# Fitting an antibody to a charged patch on ubiquitin

How does a binder cover a surface where acids and bases sit among aromatic and aliphatic side chains? Burying nonpolar groups is generally favorable, but pulling a charge out of water costs energy. That is the problem posed here to an antibody Fv by a target annotated as ubiquitin, though its sequence is not the canonical one.

Target: MYIDITIDLKNYDGSVFDLRLSNYLHIKQVIHIAWQAKQISLPKREGGWVRVVNKKAVFSGEYKLSDCGVTTGDRLEIL

Starting Fv: VH: EVTLKESGPALVKPTQTLTLTCTFSGFSLSTKVAGVGWIRQPPGKALEWLANILWDDKKSYNPSLKNRLTISKDTSKNQVVLTMTNMDPVDTATYYCARVQNEAFDVWGQGTMVTVSS VL: DIQMTQSPSSLSASVGDRVTITCLASEDVPFTLAWYQQKPGKAPKLLIYAAYDLQSGVPSRFSGSGSGTDYTLTISSLQPEDFATYYCQQAYSRSWTFGGGTKVEIK

Folding the sequences together gives this model.
């Protein structure tokens, strides 16, 4: 199932943007797509941790978006 | 309401194996990102993490105790079990189970005191 | 393993004071840090997760801040019920570790 989410890189270059992607993706894959799409020069942190800001929830990069209950309209802050 | 409760023996002899059961309600380990962890606290001392088990059956253990610890779950009974082998008087502590949520222990049991002595 | 060093180990303060407790990690733990309050004879209670998210039901005078290796718990106006020991805890590595605790005493 495809979803539309907001990626928040305030802990990196400060950019905020939307991605449309499959909710079967793991959070680490979402982070990789974000780095590629915006050509981020800062190194990723290991573990791939995100905060789902509007849900006040935190997840490791090992889990799928669907398993974390991430849906269209969610904002993911990359930690 | 989320609750957890520890059960097991109050007294264990040195070299014996301790078995603790955490019975919980108000959440499930079957379908959502959640877990249960065990923490101990010797009298008057700091908290020490022991082990976590997640809904997908991923397990993690305190490396200094890894050879002595086994964690398992029975999702149908809402129970998590911790065993700790070769008990010693220094293992005397209050043992807690707690729910893992948001990479923290957000709800704790009341704890159970375990004394290890001859 | 990631070592967590809390300071101070104890402090005394008056009601209404701003209290600051620090937690230093031996390596980077990007925002994957929690704070707990424990009163004598009771189980710990989660205050803050993910460095600065306030747990539901926790008074707004508690706040968390910091990044990388340096994290802080702040009580903006100390209340009599805030007498307790406070612990930080990192969850970045698969081997979770707690700080040694900070005992807060009310004058």
């Amino acid at each position: 199932m495809y979803i539309d989410i907001t990626i928040d890189l305030k802990n990196y270059d400060g950019s905020v943007f939307d991605l449309r992607l499959s909710n079967y993706l793991h959070i680490k894959q979402v982070i990789h797509i974000a780095w590629q799409a915006k050509q981020i020069s800062l190194p990723k942190r290991e573990g791939g941790w995100v905060r789902v800001v509007n849900k006040k929830a935190v997840f490791s990069g090992e889990y799928k978006l669907s398993d974390c209950g991430v849906t269209t309209g969610d904002r993911l802050e990359i930690l | 309401e989320v609750t957890l409760k520890e059960s097991g023996p109050a007294l264990v002899k040195p070299t014996q194996t301790l078995t603790l059961t955490c019975t919980f309600s108000g959440f499930s380990l079957s379908t959502k990102v959640a877990g249960v962890g065990w923490i101990r606290q010797p009298p008057g001392k700091a908290l020490e993490w022991l082990a976590n088990i997640l809904w997908d059956d991923k397990k993690s253990y305190n490396p200094s105790l890894k050879n002595r610890l086994t964690i398992s779950k029975d999702t149908s009974k809402n129970q998590v079990v911790l065993t700790m082998t070769n008990m010693d008087p220094v293992d005397t502590a209050t043992y807690y189970c707690a729910r893992v949520q948001n990479e923290a222990f957000d709800v704790w049991g009341q704890g159970t005191m375990v004394t290890v002595s001859s | 393993d990631i070592q967590m060093t809390q300071s101070p180990s104890s402090l005394s303060a008056s009601v209404g004071d701003r209290v600051t407790i620090t937690c230093l990690a031996s390596e980077d733990v990007p925002f994957t840090l929690a704070w707990y309050q424990q009163k004598p004879g009771k189980a710990p209670k989660l205050l803050i997760y993910a460095a600065y998210d306030l747990q539901s039901g926790v008074p707004s005078r508690f706040s968390g801040s910091g990044s990388g290796t340096d994290y802080t718990l702040t009580i903006s106006s100390l209340q009599p019920e805030d007498f307790a020991t406070y612990y930080c805890q990192q969850a970045y590595s698969r081997s979770w570790t707690f700080g040694g605790g900070t005992k807060v005493e009310i004058k």

All structures and binding outcomes here are computed rather than measured. Numbering runs sequentially along each chain, not by an antibody scheme. Binder residues carry VH or VL, and unprefixed residues are the target's. Each step modifies the reference, the best design so far, and is compared with it.

## Around E62 and R45

What happens with VH K58N in CDR-H2 and VL P30E in CDR-L1? Prediction: the pair ranks far lower and is dropped. In the reference, VH K58 forms a salt bridge with E62 and VL P30 rests against R45. The variant has no reliable pose. Losing the lysine's charge or the proline's rigidity could be responsible, but their effects cannot be separated.

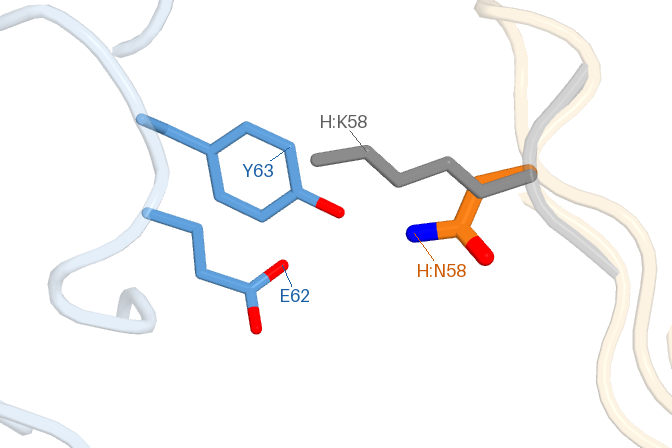
VH K58N, overlaid on the reference pose near E62 and Y63, with the old side chain gray, the new one orange and target residues blue. Here and below, any dashes link polar atoms that lie close in one sampled model; the discussion ignores those that don't recur across predictions.

How does VL D28Y, in CDR-L1, fare? Prediction: it ranks far worse, so aspartate stays. VL D28 pairs with R45, and a neutral tyrosine cannot replace that salt bridge. This is the likely cause, although the variant cannot be placed with confidence.

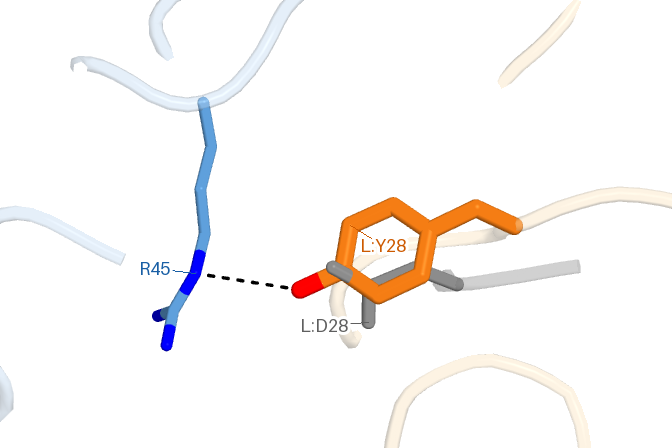
VL D28Y beside R45.

## The heavy chain along A57 to C68

What does VH K32P do in CDR-H1? Prediction: it ranks higher and becomes the reference. The lysine has no consistent partner, whereas proline touches D67 in a target helix, and neighboring VH V33 gains contact with Y63. Proline's restricted backbone may hold the loop in a suitable shape.

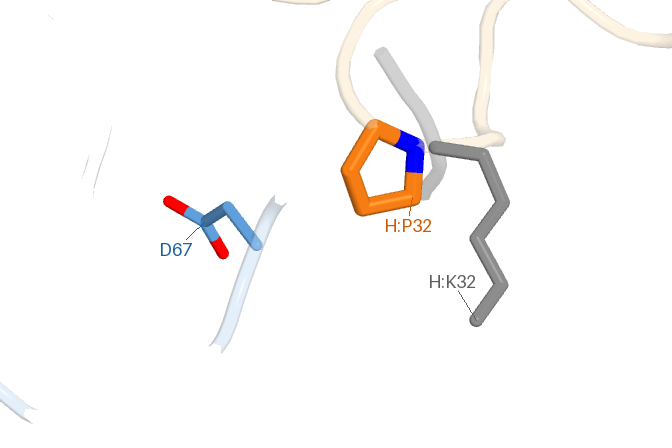
VH K32P beside D67.

And VH N102D, in CDR-H3? Prediction: computed affinity decreases sharply, and asparagine is kept. VH N102 lies against A57 and hydrogen bonds to the backbone of V58, on a target strand. The variant yields no dependable pose. Aspartate is similar in size, but it lacks the amide's hydrogen bond donor and adds a charge, either of which could matter beside a backbone.

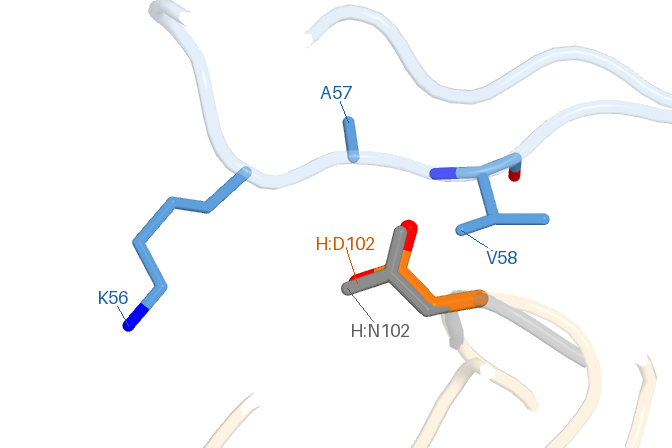
VH N102D, overlaid on the reference pose near K56, A57 and V58.

## The aromatic rings of W49 and Y63

What follows from VL Y92R in CDR-L3? Prediction: modelled affinity increases greatly, and the change is carried forward. Tyrosine contacts E46 and W49 and hydrogen bonds to the E46 backbone. Arginine keeps the W49 contact and forms a salt bridge with E46, so its long, positively tipped side chain seems to suit both loop residues. Elsewhere, VH W55 reaches D67, and VL P30 meets W49 and L79.

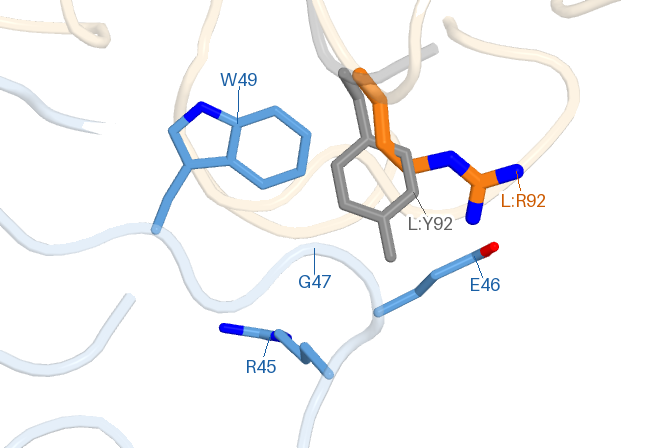
VL Y92R among R45, E46, G47 and W49.

What about VH L54M in CDR-H2 together with VL V29I in CDR-L1? Prediction: the pair ranks better, and both join the reference. Leucine and methionine alike only graze Y63, and neither side chain at VL 29 steadily touches the target. VL P30 also loses its R45 contact. These contacts do not explain the gain, and neither change can be credited alone.

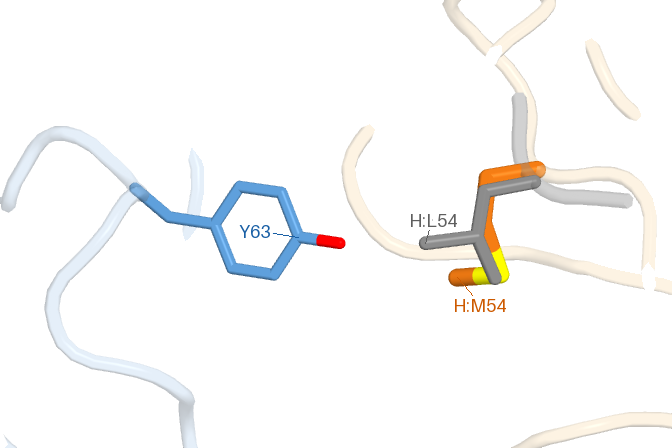
VH L54M beside Y63.

## The light chain from R45 to K56

Where does the framework change VL Y49R land? Prediction: it ranks far lower and is discarded. Arginine preserves the hydrogen bond to the K56 backbone but loses tyrosine's packing against that residue. The bond from VH N102 to V58 disappears too, as does the contact between VL P30 and W49. A neutral ring probably fits along this lysine better than another positive side chain.

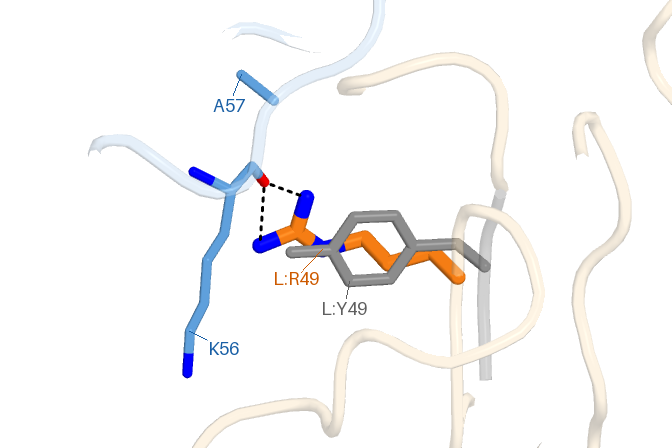
VL Y49R beside K56 and A57.

What comes of combining VL D28R in CDR-L1 with VL R94S in CDR-L3? Prediction: the pair is expected to be strongly deleterious, and neither is kept. Two salt bridges vanish. VL 28 now puts a positive charge near R45, while serine at VL 94 gives up arginine's pairing with E62. Either could contribute, though the result agrees with the earlier step that removed VL D28.

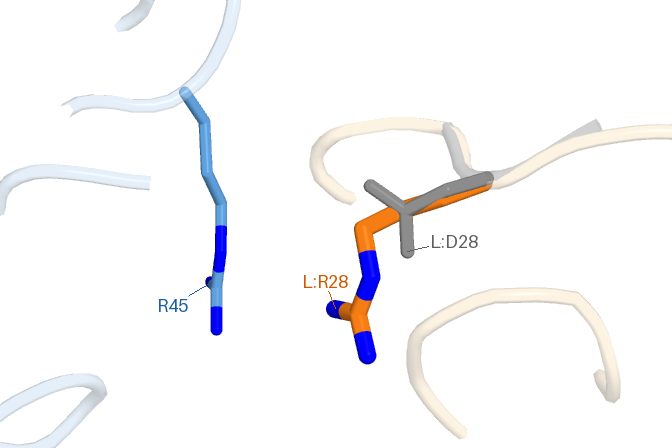
VL D28R beside R45.

How does VL R92E, a charge reversal in CDR-L3, compare? Prediction: it ranks worse, so arginine remains. In the current reference, VL R92 lies against W49 but no longer shows the E46 salt bridge. Glutamate barely reaches the ring. Since tyrosine also contacts W49 yet ranks below arginine, positive charge may matter alongside packing.

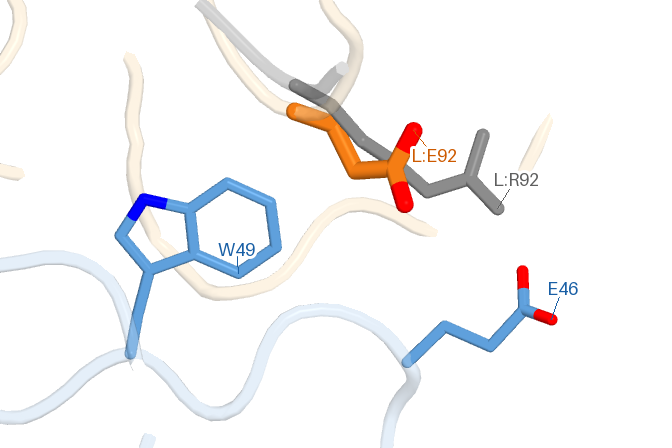
VL R92E beside E46 and W49.

What if VL Y49L in the framework accompanies VL Y52F in CDR-L2? Prediction: computed affinity decreases steeply, and both tyrosines stay. Leucine only brushes K56 and loses the bond to its backbone. Phenylalanine still sits against R51 but, lacking a hydroxyl, cannot hydrogen bond to R51 and E77. Contacts also shift at VL P30 and VL R92. The lost bonds are a plausible cause, though this step isolates neither change.

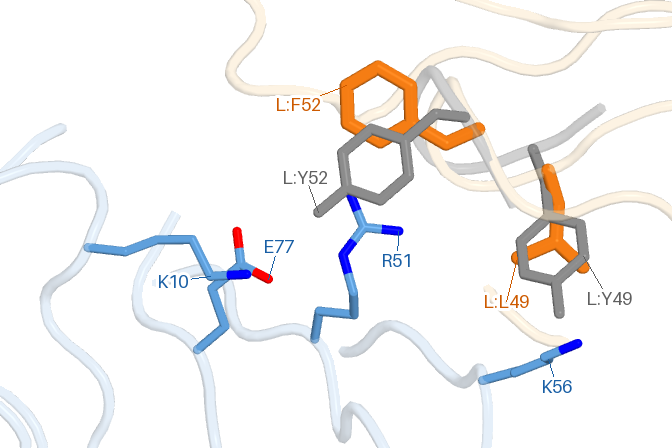
VL Y49L and VL Y52F with K10, R51, K56 and E77.

## From N11 across to F59

What is the effect of VL F31L in CDR-L1? Prediction: it is expected to be neutral, and the reference stands. Leucine keeps phenylalanine's contact with L79 but not with N11, and VL A50 leaves V58. New contacts may compensate: VL Y49 touches V58, while hydrogen bonds link VH E103 to W49 and VL Y52 to K10.

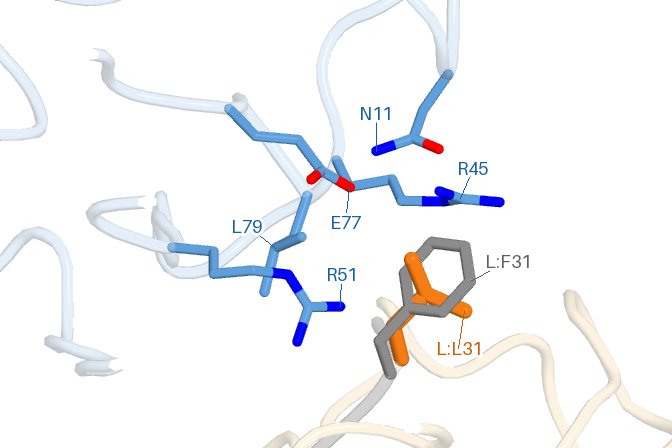
VL F31L among N11, R45, R51, E77 and L79.

How about VL L54I in CDR-L2? Prediction: it ranks about the same and is not adopted. VL L54 hydrogen bonds to K56 through its own backbone, whereas isoleucine makes no lasting contact. That bond appears to contribute little.

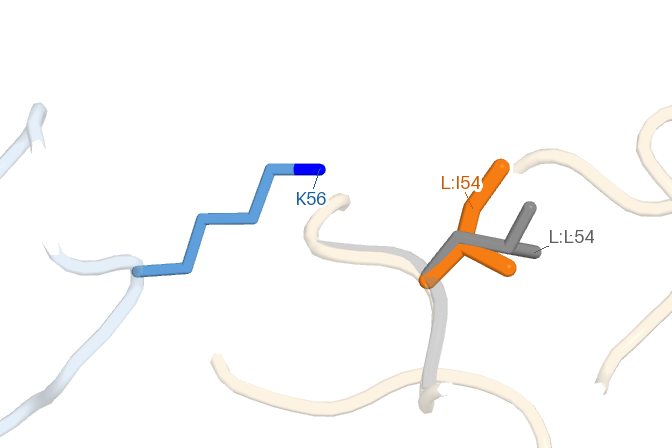
VL L54I beside K56.

What does VL S93T do in CDR-L3? Prediction: modelled affinity hardly moves, and serine stays. Serine only skims W49, and threonine has no stable contact, so there seems to be little to lose.

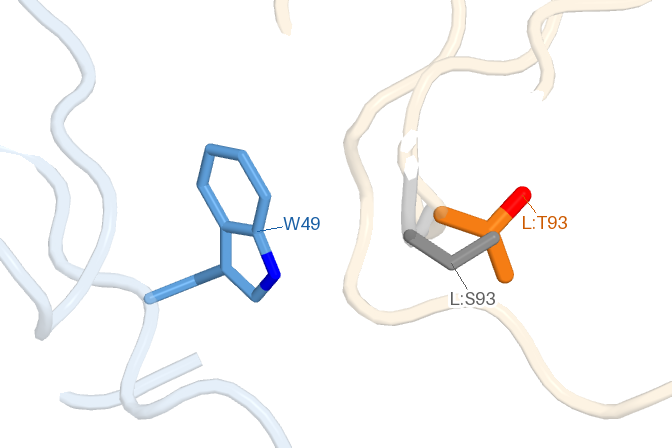
VL S93T beside W49.

And VL F31Y in CDR-L1 with VL S93R in CDR-L3? Prediction: the pair ranks roughly level with the reference, which is retained. Tyrosine keeps the packing with N11 and L79 and adds a hydrogen bond to N11. Arginine, like serine, only grazes W49, and it also brushes E46. The new bond may merely replace one to water.

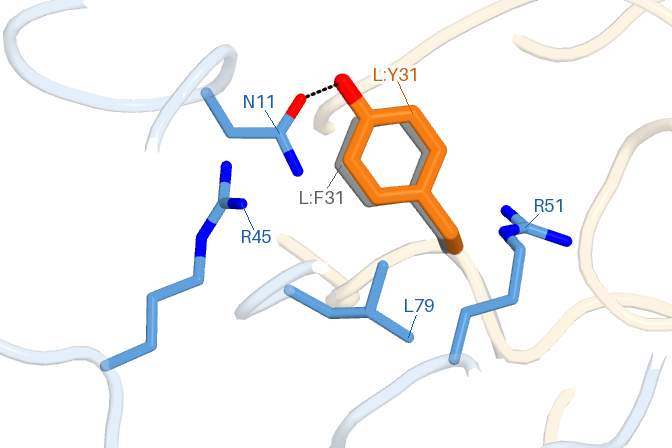
VL F31Y among N11, R45, R51 and L79.

Where does VH V33T, in CDR-H1, fall? Prediction: its expected effect is neutral, and valine is kept. Valine nestles against F59, Y63, D67 and C68, and threonine retains all but D67. Their similar branched shapes probably explain the tolerance.

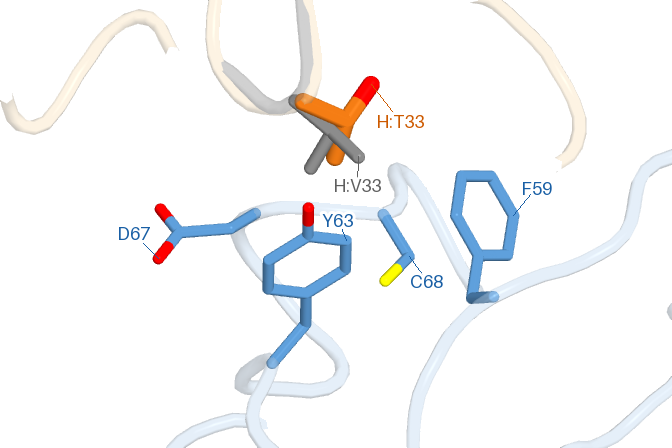
VH V33T among F59, Y63, D67 and C68.

## The whole interface

The best design carries VH K32P, VH L54M, VL V29I and VL Y92R. It ranks far higher than the start, and its interface is predicted with confidence.

Final Fv: VH: EVTLKESGPALVKPTQTLTLTCTFSGFSLSTPVAGVGWIRQPPGKALEWLANIMWDDKKSYNPSLKNRLTISKDTSKNQVVLTMTNMDPVDTATYYCARVQNEAFDVWGQGTMVTVSS VL: DIQMTQSPSSLSASVGDRVTITCLASEDIPFTLAWYQQKPGKAPKLLIYAAYDLQSGVPSRFSGSGSGTDYTLTISSLQPEDFATYYCQQARSRSWTFGGGTKVEIK

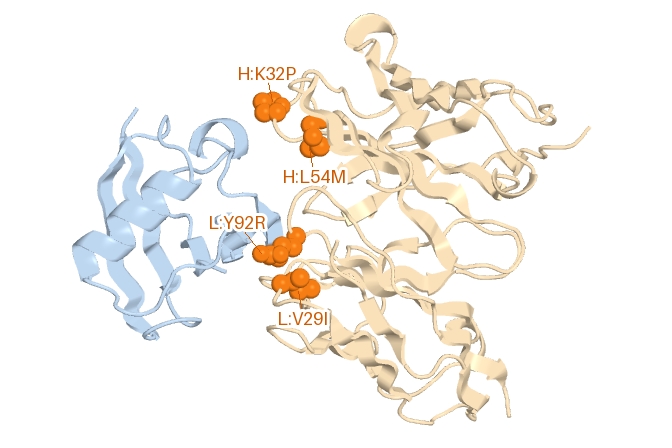
The final complex, with the target pale blue, the binder pale orange and side chains that differ from the start as orange spheres.

The predictions favor complementary charges facing the target's loops: aspartate at VL 28 for R45, and arginine at VL 92 against W49, near E46. They also favor keeping VH K58 and VL R94 opposite E62, although that evidence comes only from paired changes.

Along the strands, they favor asparagine at VH 102 for the V58 backbone, tyrosine at VL 49 for K56 and, less certainly, tyrosine at VL 52 for R51 and E77. Near the helix, they prefer proline at VH 32 and accept either valine or threonine at VH 33. VL 31, 54 and 93 tolerate the substitutions tried.

For predicted affinity, the things to avoid are breaking the R45 charge pair, placing an acid at VL 92, and putting charges where neutral side chains hydrogen bond to the target's strand backbone.